Q: What is the target?

A: It is the sulfur carrier subunit of molybdopterin synthase from Halobacteriales.

Q: Here is the target sequence: MTVEWRLFADLAERAGQRRVSVRVEPTATVGDALAALFEACPALRERGLDDDSSAVRDSVTVLCDGDPAATDDPVDDADELALLPPASGG

And here is the starting design, a 94-residue minibinder: SAAARQAEKNLKAALYIREQLREILARLRENRRHGDPALGRRLMNMVTWALNIMYDALRESDDPRVAAVGREVDALAGPRAAEVRAERRRRANQ

Where does it sit on the target?

A: Its first two helices lie against strands bearing the target's Phe8, Leu63 and Leu84. Around these hydrophobic residues the target presents a basic group, Arg6, Arg18 and Arg19, and acidic loop residues, including Asp65, Asp67 and Glu80. Every structure and outcome here is computed, and none is measured. Each variant is compared with the template, meaning the best design so far.

Q: Binder Trp49, in helix 2, rests against the target's Leu84, Pro85 and Ala87 and hydrogen-bonds to the Pro85 backbone. Is W49L positive, negative or null for affinity?

A: Strongly negative, by prediction. The variant has no reliable modelled placement. Leucine is smaller and lacks the indole NH, so it probably gives up both packing and the hydrogen bond.

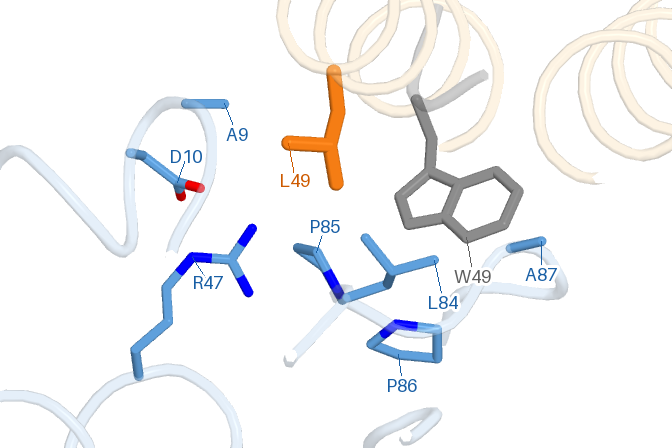
W49L is shown with the old side chain gray, the new one orange and target residues blue, including Leu84, Pro85 and Ala87. Throughout, dashed lines are the polar contacts of just the one model drawn; the discussion ignores those that don't recur across predictions.

Q: Binder Glu60, also in helix 2, forms salt bridges with the target's Arg6, Arg18 and Arg19. What verdict would you give E60Q?

A: Unfavourable; predicted binding goes down. The new contacts are uncertain, but glutamine keeps the shape while dropping the charge, which suggests that charge matters beside these arginines.

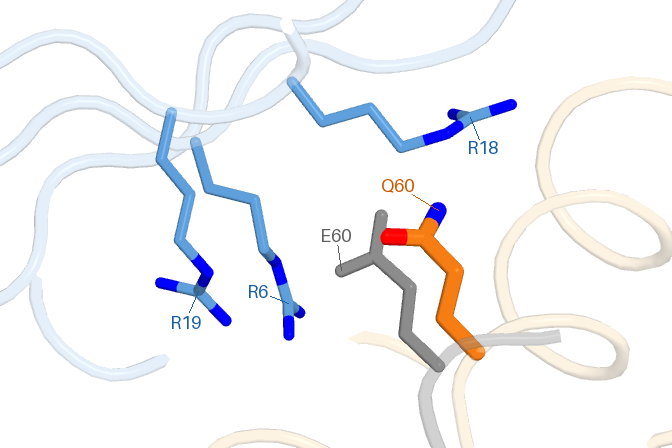
E60Q is shown with target Arg6, Arg18 and Arg19.

Q: A turn earlier, binder Asp56 lies against target Phe8 and hydrogen-bonds to the backbone of target Ala9. How does D56E compare with the template?

A: It is predicted to underperform, and no dependable arrangement emerges. The charge is unchanged, so the extra methylene may push the carboxylate out of position for the backbone hydrogen bond.

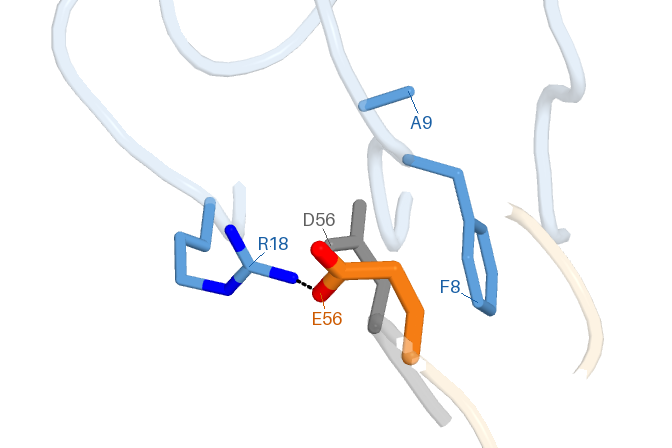
D56E is shown with target Phe8, Ala9 and Arg18.

Q: In helix 1, binder Gln6 hydrogen-bonds to target Glu80. With Q6E, would the binder hold on more firmly?

A: No, less firmly in the model. The glutamate gains a salt bridge to target Arg19 but sits near the negative Glu80, and binder Ile53 loses touch with target Pro85. Repulsion may outweigh the new pairing.

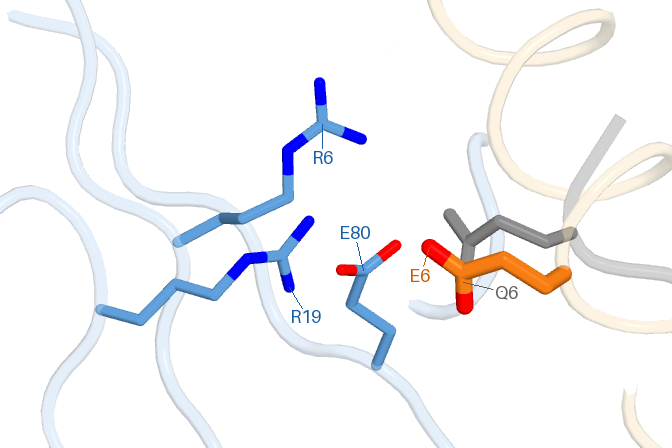
Q6E is shown with target Arg6, Arg19 and Glu80.

Q: Binder Lys12, in helix 1, leans on target Gly66 and forms a salt bridge with target Asp67. Is the K12Y variant a stronger binder than the template, or a weaker one?

A: A much weaker one, as predicted, with no trustworthy placement. Tyrosine cannot supply the positive charge, and its rigid ring may fit this acidic loop poorly.

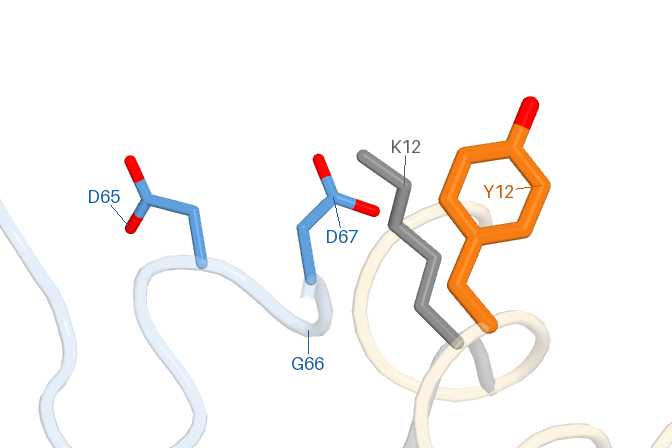
K12Y is shown with target Asp65, Gly66 and Asp67.

Q: Return to binder Trp49, lying over the target's Leu84, Pro85 and Ala87. Would you rate W49F positive, negative or null?

A: Strongly negative for predicted affinity. Its contacts cannot be read with confidence, but an aromatic ring alone appears insufficient. Like leucine, phenylalanine offers less surface than tryptophan and no side-chain donor for the target backbone.

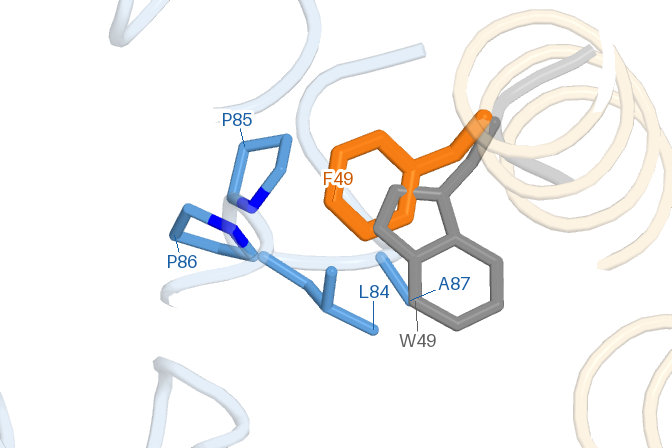
W49F is laid onto the earlier design's pose, with target Leu84, Pro85, Pro86 and Ala87.

Q: What is your verdict on E60Y, which puts a ring where binder Glu60 pairs with the target's arginines?

A: Unfavourable; computed binding falls. The tyrosine settles against target Arg6 and Phe8, but the salt bridges are gone. Both neutral replacements fare worse here, so packing seems a poor substitute for negative charge.

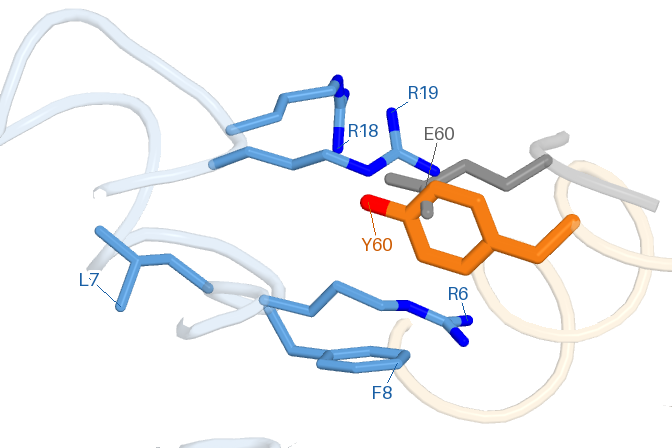
E60Y is shown with target Arg6, Phe8, Arg18 and Arg19.

Q: Binder Asn52, in helix 2, has no consistent contact with the target. How does N52I measure up to the template?

A: It is expected to fall short. The isoleucine only grazes target Ala9, while binder Glu60 loses its salt bridge to target Arg6. The branched side chain may shift the helix while burying little surface in return.

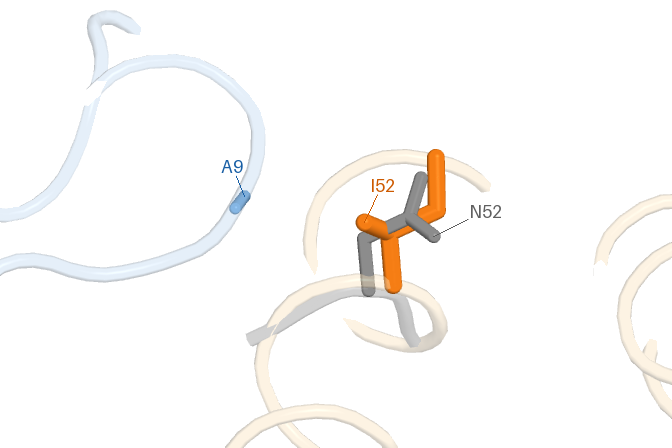
N52I is shown with target Ala9.

Q: Binder Lys9, in helix 1, lies against target Asp65 and Glu80, forming a salt bridge with Asp65 and a hydrogen bond to the backbone of target Ala78. Would K9Y give a firmer hold?

A: No, the predicted hold is looser. The model leaves the placement unresolved, though losing a positive charge among acidic loops is a plausible cause.

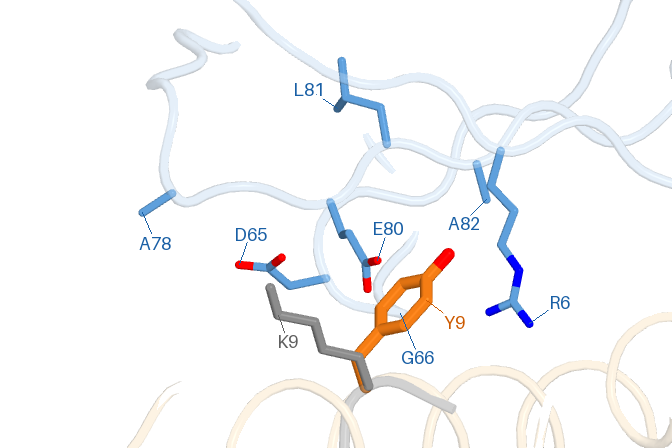
K9Y is shown with target residues including Asp65, Ala78 and Glu80.

Q: K9R replaces that same lysine beside target Asp65, Ala78 and Glu80. Does it make a stronger binder or a weaker one?

A: A stronger one by prediction, and it becomes the template. Arg9 keeps the lysine's contacts. Nearby, binder Arg5 gains a salt bridge to target Asp65, plus packing and a backbone hydrogen bond at target Ala78, although binder Gln6 loses its bond to target Glu80. Arginine preserves the charge that tyrosine removes, and the benefit may come through its better-placed neighbour.

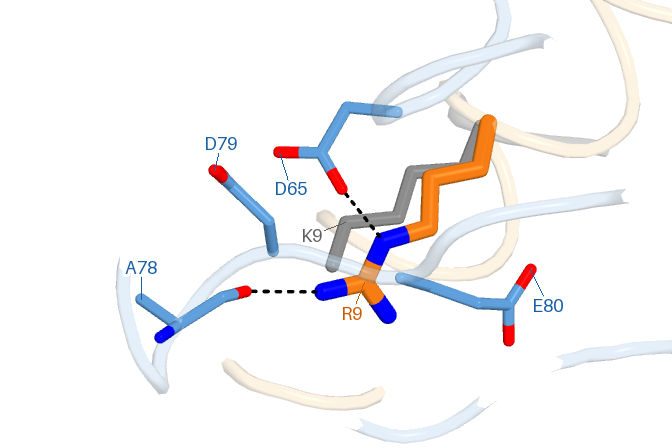
K9R is shown with target Asp65, Ala78, Asp79 and Glu80.

Q: Binder Arg59, in helix 2, sits close to another positive residue, target Arg18. With K9R carried forward, is R59D positive, negative or null?

A: Null, most likely; predicted affinity is about the same. Aspartate removes the like-charge pairing but finds no lasting partner. Packing is also lost between binder Trp49 and target Leu84, and between binder Ile53 and target Pro85. These effects may cancel, or the repulsion may cost little to begin with.

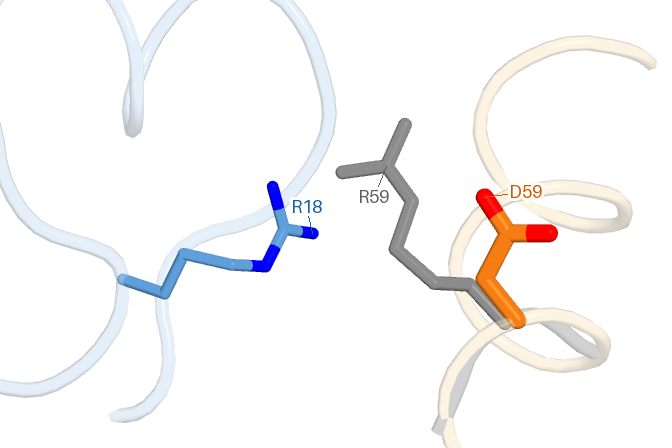
R59D is shown with target Arg18.

Q: Binder Asn10, in helix 1, hydrogen-bonds to target Arg6. What verdict does N10Q get?

A: Unfavourable; modelled binding drops. Glutamine makes no persistent target contact, and binder Arg9 loses its hydrogen bond to the backbone of target Ala78. The amide apparently needs the shorter side chain to line up.

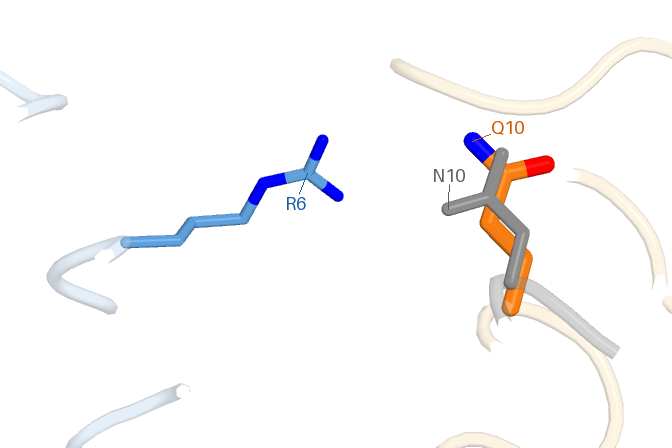
N10Q is shown with target Arg6.

Q: Take binder Arg59 again, next to target Arg18. How does R59E compare with the template?

A: It is predicted to roughly match it, so Arg59 stays. Glutamate does form a salt bridge with Arg18, yet neither acidic replacement helps. Charge here may count for little, perhaps because water screens it or because binder Glu60 already pairs with that arginine.

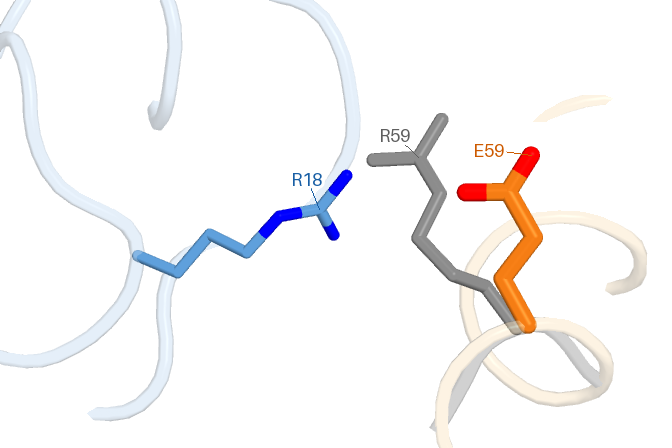
R59E is shown with target Arg18.

Q: In the present template, binder Asn52 just brushes target Ala9. Would N52V grip the target more firmly?

A: No, less firmly according to the prediction. Valine makes the same glancing touch, so the contacts do not explain the decline. Valine and isoleucine are both hydrophobic and branched near the backbone, which may suit this peripheral position poorly.

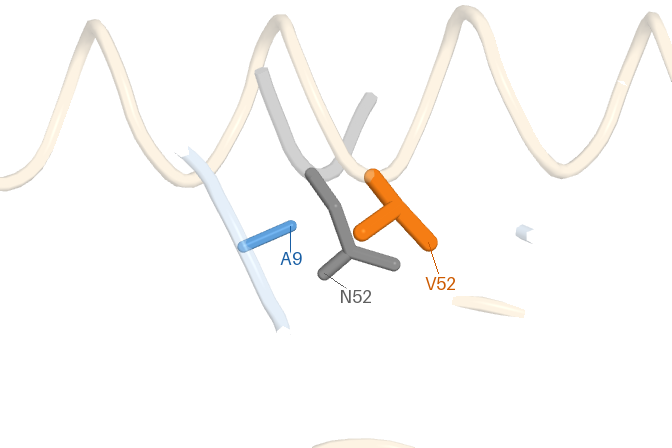
N52V is shown with target Ala9.

Q: Binder Trp49 still covers target Leu84, Pro85 and Ala87 and bonds to the Pro85 backbone. With K9R present, does W49L make a stronger binder or a weaker one?

A: A far weaker one in the model. Leucine retains only the packing against Pro85, while binder Tyr16 gains a hydrogen bond to target Thr61. That apparently does little to replace the indole's broad surface and backbone bond.

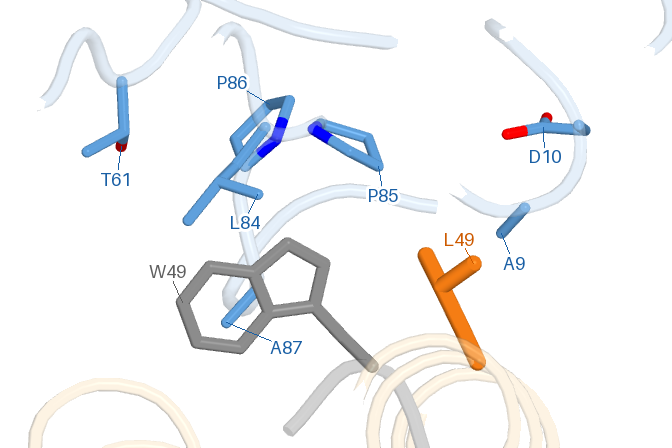
W49L is shown with target residues including Thr61, Leu84, Pro85 and Ala87.

Q: Binder Arg5, in helix 1, now forms salt bridges with target Asp65 and Asp79, rests on target Ala78 and hydrogen-bonds to its backbone. How would you rate R5Y?

A: Strongly negative for computed affinity. Tyrosine keeps no stable contact with the target, although binder Arg9 picks up a salt bridge to target Glu80. These loops seem to favor a long, positive hydrogen-bond donor, in line with the tyrosine replacements at binder positions 9 and 12.

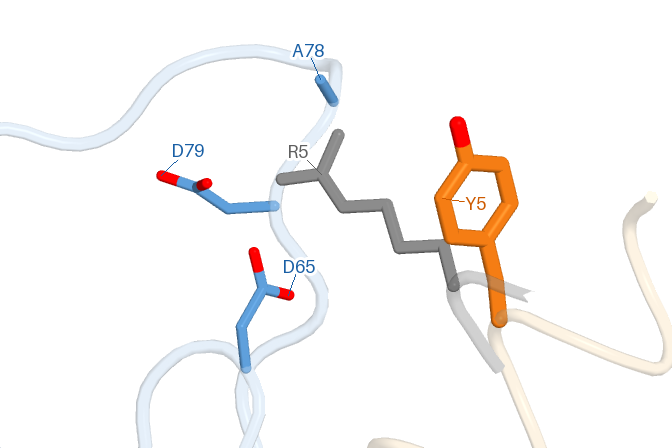
R5Y is shown with target Asp65, Ala78 and Asp79.

Q: Binder Ala13, in helix 1, makes only faint contact with target Leu63 and Gly66. What is the verdict on A13I?

A: Very favourable; predicted binding rises sharply, and this variant becomes the template. Isoleucine nestles against target Phe8 and Leu63, and binder Gln6 regains its hydrogen bond to target Glu80. The larger side chain probably fills space that alanine leaves open over the strands, burying hydrophobic surface on both partners.

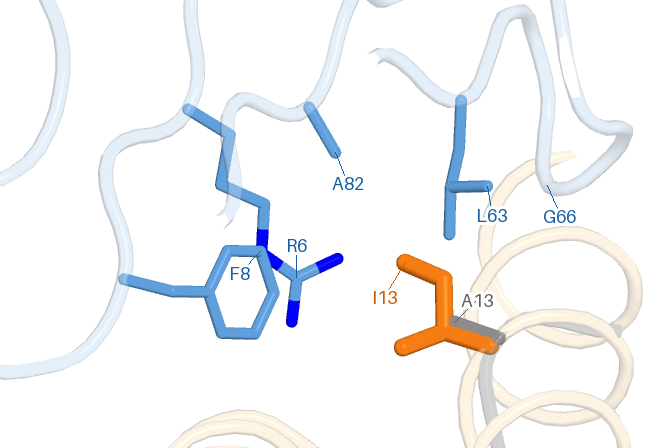
A13I is shown with target residues including Phe8, Leu63 and Gly66.

Q: One turn along, binder Ile17 only skims target Leu84. How does I17W compare with the template carrying K9R and A13I?

A: It is predicted to underperform by a wide margin. Tryptophan does press against Leu84, but binder Ile13 loses contact with target Leu63, and binder Tyr16 comes away from target Leu63 and Pro68. The bulky ring probably props the helix away from the surface its neighbours cover.

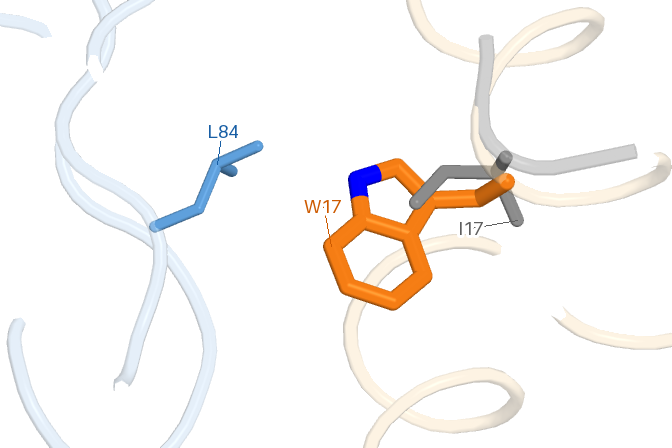
I17W is shown with target Leu84.

Q: Which design ranks best overall?

A: The one carrying K9R and A13I. It is predicted to bind far better than the starting design, and its interface is modelled with confidence.

Its sequence is: SAAARQAERNLKIALYIREQLREILARLRENRRHGDPALGRRLMNMVTWALNIMYDALRESDDPRVAAVGREVDALAGPRAAEVRAERRRRANQ

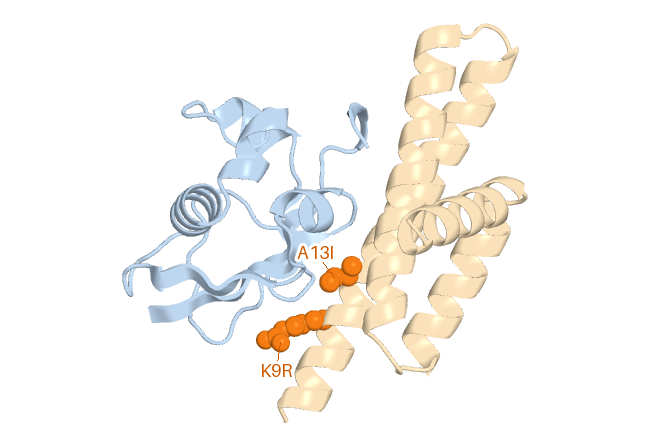
The whole final complex is shown with the target pale blue, the binder pale orange and the K9R and A13I side chains as orange spheres.

Q: What does this target want from a binder?

A: The predictions favor a closely fitted hydrophobic centre with matching charges on either side. In the centre, they favor isoleucine at binder position 13, against target Phe8 and Leu63, and tryptophan at 49, spanning target Leu84, Pro85 and Ala87 and bonding to the backbone. Binder Tyr16, Met46 and Ile53 add to the modelled packing, though no variant tests them.

Facing the target's acidic loops, the predictions favor long, positive side chains on helix 1: Arg5, Arg9 and Lys12. Facing its arginine cluster, they favor the negative charge of binder Glu60. Short polar side chains, binder Asn10 and Asp56, appear to have the reach their hydrogen bonds need.

They argue against smaller side chains at binder position 49, tyrosine at 5, 9 or 12, neutral residues at 60, and lengthening 10 or 56. They also disfavor an acid at 6, branched hydrophobic residues at 52 and tryptophan at 17, while reversing the charge at 59 makes little difference. A new contact seems worth having only when it leaves the central packing and main charge pairs intact.